Scientist: The target is heat shock protein HslJ from Cellulomonas, possibly one domain of it: MPDDVHPQRPAEDPTARPYDERPAGGGPSPAGTWAVVEVAGAVPPAHGPHGHPWLTFDGDGVLFGHAGVNRVRSTWSLDGGRLTVGPVVQTMMAGPDDVTRSEVALVAALTAGGTLEPTDDGLALRATDGTTLLLRPAPPGTGTSGGAGHALR

The starting design is an 89-residue minibinder: PSVRSPEGLREFRRRSREALLRLLRGEISPEEAYEIFYRIIREFMSELSEEFWEEAAALMVYAANVGFTIEEIIEDILDHYEYAREEMQ

How does it sit?

Colleague: It uses helices 3 and 4 and the loop between them. Helix 3 lies along the target's Val89 to Met93 stretch, loop residue Phe68 rests between that stretch and a target strand, and helix 4 reaches from the target's Arg71 and Arg73 to its loop around Pro49 and His50. All structures and binding effects here are model predictions, so experiments could show something different.

Scientist: What does Phe68Glu/Asp76Gln/His80Met/Tyr83Phe do to the binder?

Colleague: It ranks far worse than the starting design, our reference. Phe68 normally touches target Arg71 to Arg73 and Val89 to Thr91, Asp76 pairs with target Arg71, and His80 hydrogen-bonds to the backbone of target Val69. The mutations may disrupt all of these, but no reliable pose emerges to show how.

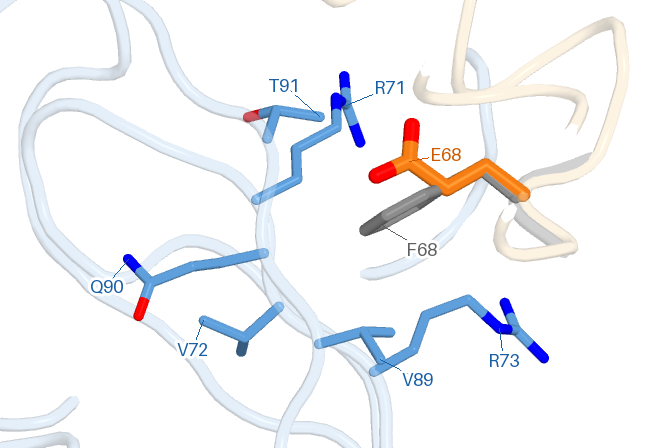
Phe68Glu is overlaid on the reference pose near target Arg71 and Val89, with the old side chain gray, the new orange and target residues blue. In every panel, a dashed line is a polar contact in that particular model; the discussion ignores those that don't recur across predictions.

Scientist: And Glu71Gln alone?

Colleague: Predicted affinity is about the same, so the reference stays. On helix 4, Glu71 has no lasting target contact; glutamine reaches target His150, to no evident benefit.

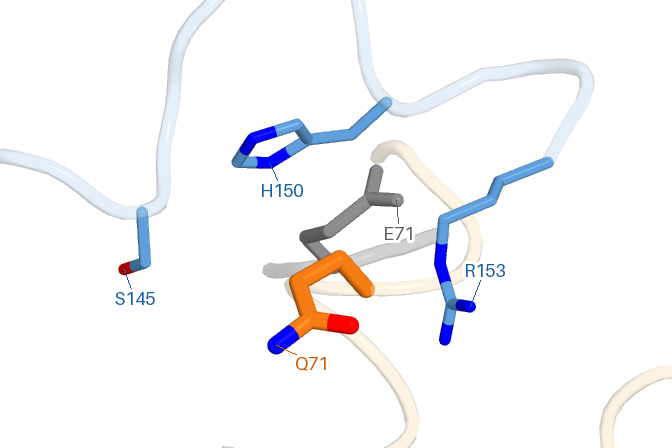
Glu71Gln is shown with target Ser145, His150 and Arg153.

Scientist: What about Leu59His/Phe68Glu/Asp76Thr/His80Ser?

Colleague: This design underperforms badly in silico and cannot be placed with confidence. Leu59, against target Thr91 and Met93, and Phe68 both turn polar, while two helix 4 contact residues shrink. Lost packing is a plausible cause.

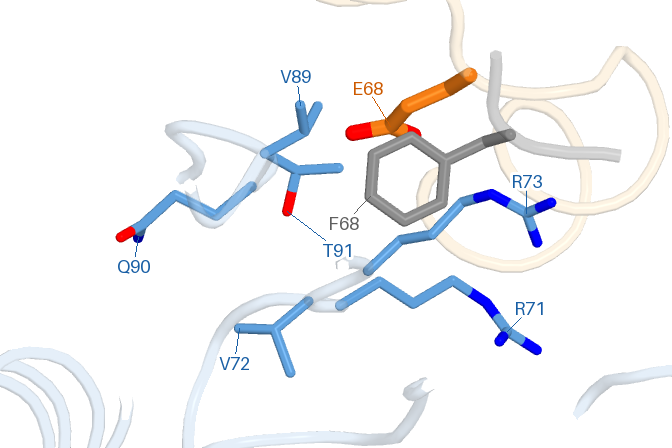
Phe68Glu appears with target Arg71 to Arg73 and Val89 to Thr91.

Scientist: How does Tyr62His/Glu71Gln/Asp76His/Glu82Arg fare?

Colleague: It ranks better and becomes the reference. His62 keeps tyrosine's contact with target Met92 and adds a hydrogen bond to the backbone of target Gln90. His76 retains the bond to target His50 and adds one to target Thr91, though binder positions 76 and 79 lose their salt bridges to target Arg71. Gln71 only grazes the target, and Arg82 has no stable contact. The new hydrogen bonds may explain the gain.

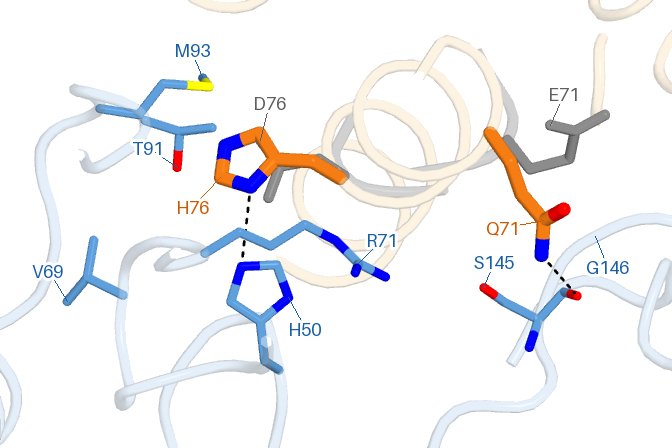
Asp76His and Glu71Gln are shown with target His50, Arg71, Thr91 and Ser145.

Scientist: What happens with Leu78Pro?

Colleague: Predicted affinity is much lower, with no trustworthy pose. Leu78 has no persistent target contact, but proline lacks the backbone hydrogen a helix needs, so it probably distorts helix 4 and its binding residues.

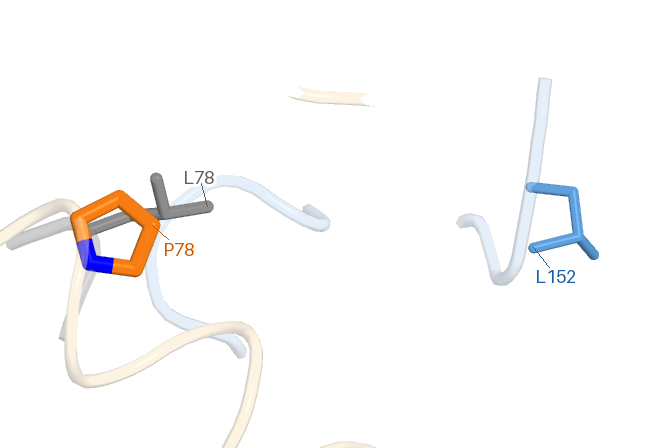
Leu78Pro is drawn with target Leu152.

Scientist: And Leu59Asn/Val66Arg/Glu72Arg/His80Tyr?

Colleague: That ranks far worse, and its placement is uncertain. Arg72 puts a positive charge where glutamate pairs with target Arg73, and Tyr80 may crowd histidine's site by target Val69. Hydrophobic contacts from Leu59 and Val66 are also at risk, so blame could be shared.

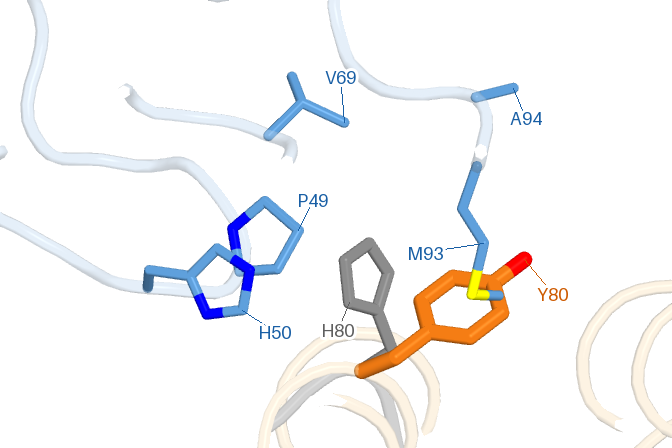
His80Tyr is overlaid on the reference pose near target Pro49, Val69 and Met93.

Scientist: What comes of Leu9Asn/Arg13His/Tyr83Arg?

Colleague: It underperforms severely in silico, without a dependable pose. Leu9 and Arg13, on helix 1, have little or no target contact, whereas Tyr83 lies against target Gly48, Pro49 and Pro96. Aromatic rings suit proline surfaces, so arginine may fit poorly, though Leu9Asn could also weaken the fold.

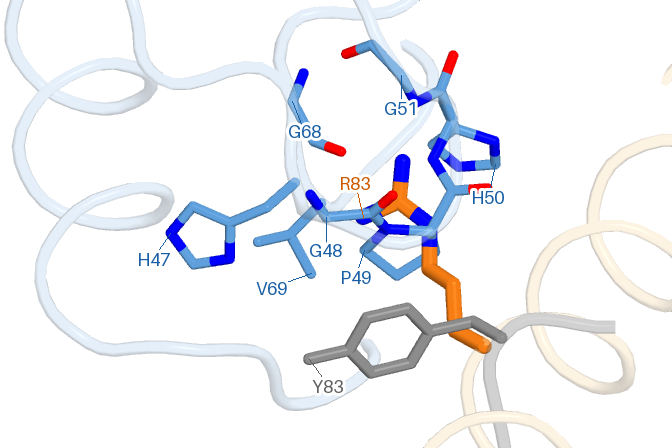
Tyr83Arg is laid onto the reference pose beside target Gly48, Pro49 and His50.

Scientist: How about Ala56Asp/Glu75Asp/Asp79Val?

Colleague: The design ranks far worse. Val79 touches target Pro49 and His50 but loses aspartate's hydrogen bond to the latter. Asp56 gives up a faint contact with target Met93, and Asp75 merely brushes the target. The binder shifts, taking Glu55 and Leu59 off target Met93, and new contacts elsewhere apparently fail to compensate.

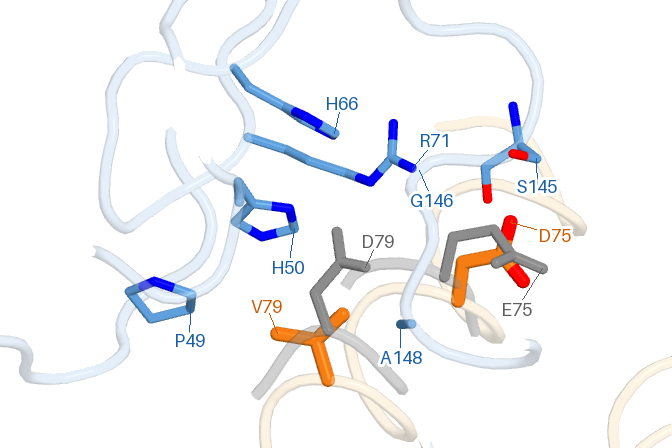
Asp79Val and Glu75Asp appear with target Pro49, His50, Arg71 and Ser145.

Scientist: And Glu55Arg/Gln71Glu/Tyr83Met?

Colleague: Predicted affinity is far lower, and the pose is unresolved. In the reference, Glu55 on helix 3 touches target Met93 and hydrogen-bonds to the backbone of target Ala94. Reversing its charge while removing the Tyr83 ring may weaken both helices' hold.

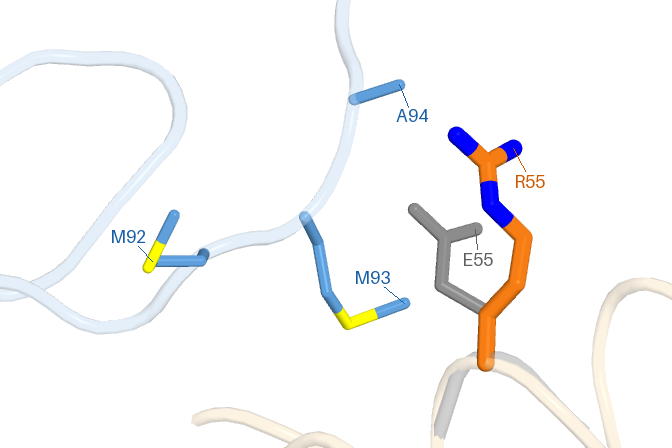
Glu55Arg is overlaid on the reference pose by target Met92, Met93 and Ala94.

Scientist: What does Leu59Ile/Phe68Lys/Glu72Asp give?

Colleague: It ranks much worse, with no convincing placement. Lysine replaces the loop's broadly packed ring with a positive charge near target Arg71 and Arg73, which may repel it. The shorter Asp72 might also struggle to keep the salt bridge.

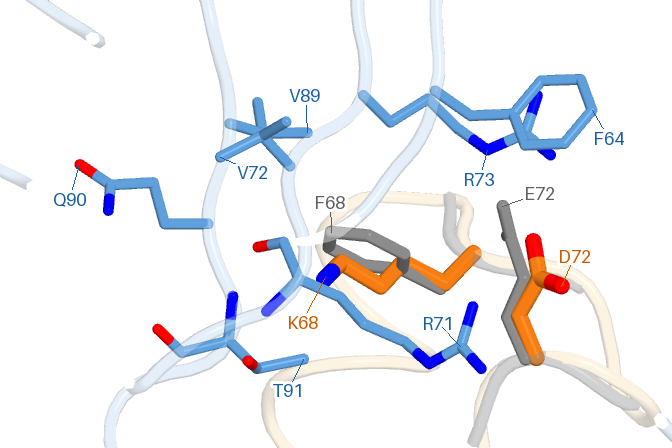
Phe68Lys and Glu72Asp are laid onto the reference pose near target Arg71, Arg73 and Val89.

Scientist: And Leu9Asn/His76Leu/His80Glu?

Colleague: In silico it underperforms by a wide margin, leaving no reliable pose. Leucine cannot make His76's side-chain hydrogen bonds, and charged glutamate cannot donate one to the backbone of target Val69, as His80 may. Either loss could matter, as could the helix 1 mutation.

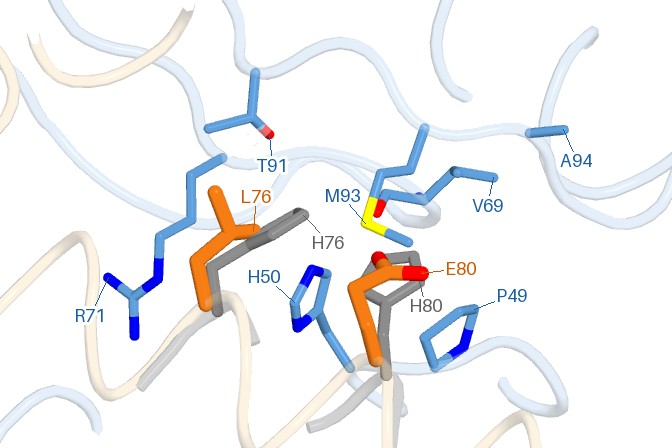
His76Leu and His80Glu are overlaid on the reference pose near target His50, Val69 and Thr91.

Scientist: What about Leu59Asp/His76Asp/Arg82Glu?

Colleague: Predicted affinity is much higher, making this the reference. Asp59 still touches target Met92 and Met93 and gains a hydrogen bond to the Met92 backbone; a short carboxylate suits an exposed loop amide. The other mutations restore starting residues: Asp76 trades the bond to target Thr91 for the salt bridge with target Arg71, and Glu82 has no steady partner on the target.

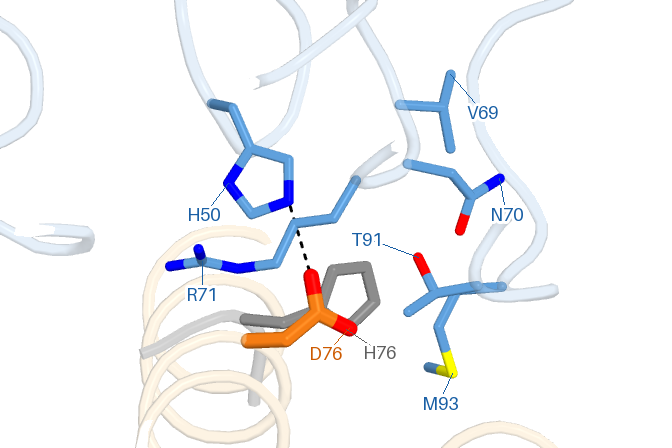
His76Asp is shown with target His50, Arg71 and Thr91.

Scientist: And Asp76His by itself?

Colleague: It outperforms the reference in silico and replaces it. Histidine forfeits the salt bridge but hydrogen-bonds to the target's His50 and Thr91 and lies against its Asn70 and Met93. Binder Ala56 also settles against that methionine. Since histidine wins in isolation, the previous gain probably comes from Asp59, though Glu82 is not excluded.

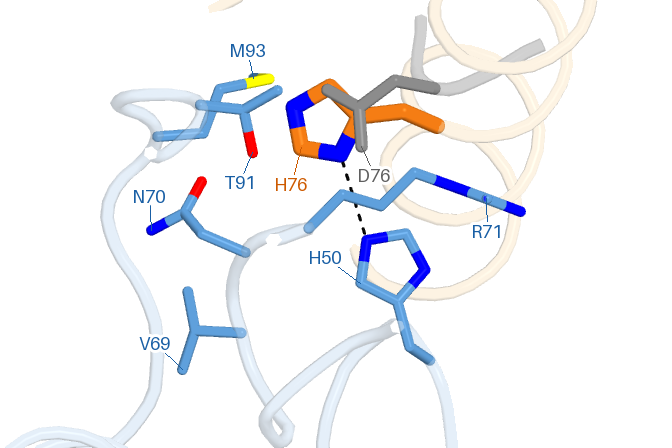
Asp76His is shown with target His50, Asn70, Thr91 and Met93.

Scientist: How does Asp59Ser/Asn65Leu/His80Met/Tyr83Glu do?

Colleague: It ranks far worse and has no credible pose. Asn65 lacks a stable target contact, so likelier causes are disturbing the bonds from Asp59 and His80 to the target backbone and removing Tyr83's ring.

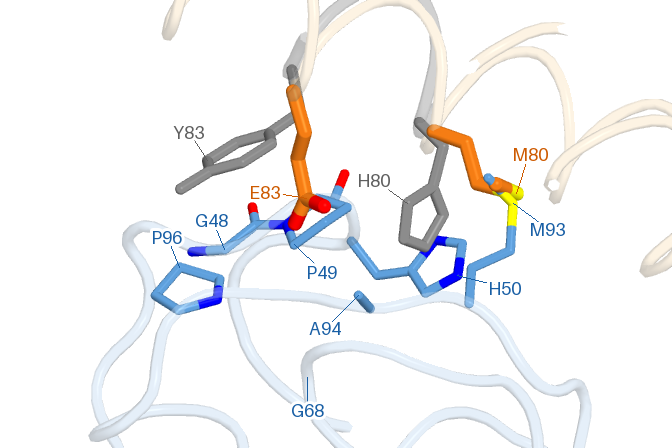
His80Met and Tyr83Glu are overlaid on the reference pose near target Pro49, Met93 and Pro96.

Scientist: And Asn65Gln/Val66Ile/Glu72Trp?

Colleague: Predicted affinity is lower. Gln65 stays off the target, and Ile66 keeps valine's contact with target Val89. Trp72 lies against target Phe64, Gly65 and Arg71 but loses the salt bridge to target Arg73. That loss may dominate, even though Asp79 regains its pairing with target Arg71.

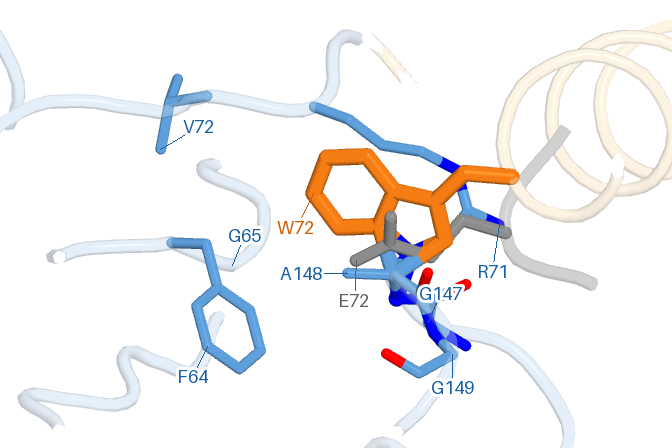
Glu72Trp appears with target Phe64, Gly65 and Arg71.

Scientist: What about His62Tyr/Ala63Leu/Glu75Lys/Tyr83Arg?

Colleague: It underperforms heavily in silico, with no clear pose. Tyr62 probably loses the bond to target Gln90, Leu63 may crowd target Thr91, Lys75 brings positive charge near target Arg71, and Arg83 removes the ring facing the target's prolines. Their effects cannot be separated.

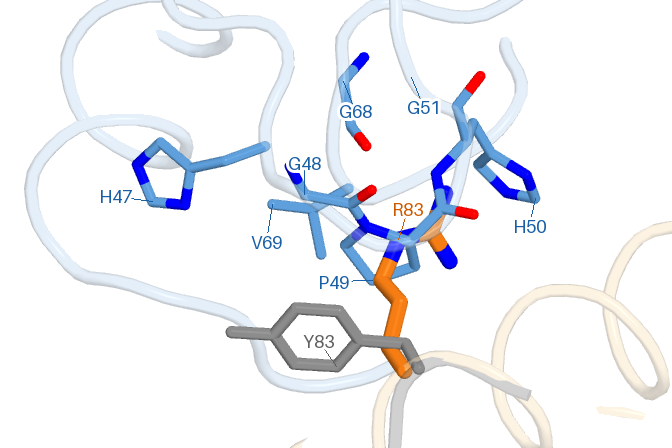
Tyr83Arg is overlaid on the reference pose by target Gly48, Pro49 and His50.

Scientist: Which design is best overall?

Colleague: The one carrying Leu59Asp/Tyr62His/Glu71Gln/Asp76His, which has a confidently predicted interface and ranks far better than the start: PSVRSPEGLREFRRRSREALLRLLRGEISPEEAYEIFYRIIREFMSELSEEFWEEAAADMVHAANVGFTIQEIIEHILDHYEYAREEMQ

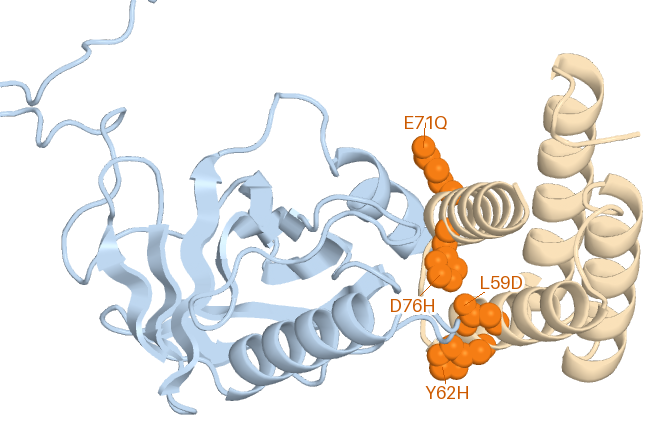
The final complex shows the target in pale blue, the binder in pale orange and the mutated side chains as orange spheres.

Scientist: So what does this target want from a binder?

Colleague: The predictions favor side chains that both pack against and hydrogen-bond to the target's Gln90 to Ala94 loop: binder Glu55, Asp59, His62 and His76, with only His76 supported by a single mutation. They also favor keeping aromatic Phe68 against the target's strand and loop, aromatic Tyr83 on its prolines, acidic Glu72 beside its Arg73, and Asp79 and His80 as hydrogen-bond partners for its His50 and Val69, although these binder positions change only in combinations. The things to avoid appear to be proline within helix 4, positive charge facing the target's arginines, and charged replacements for Phe68 or Tyr83.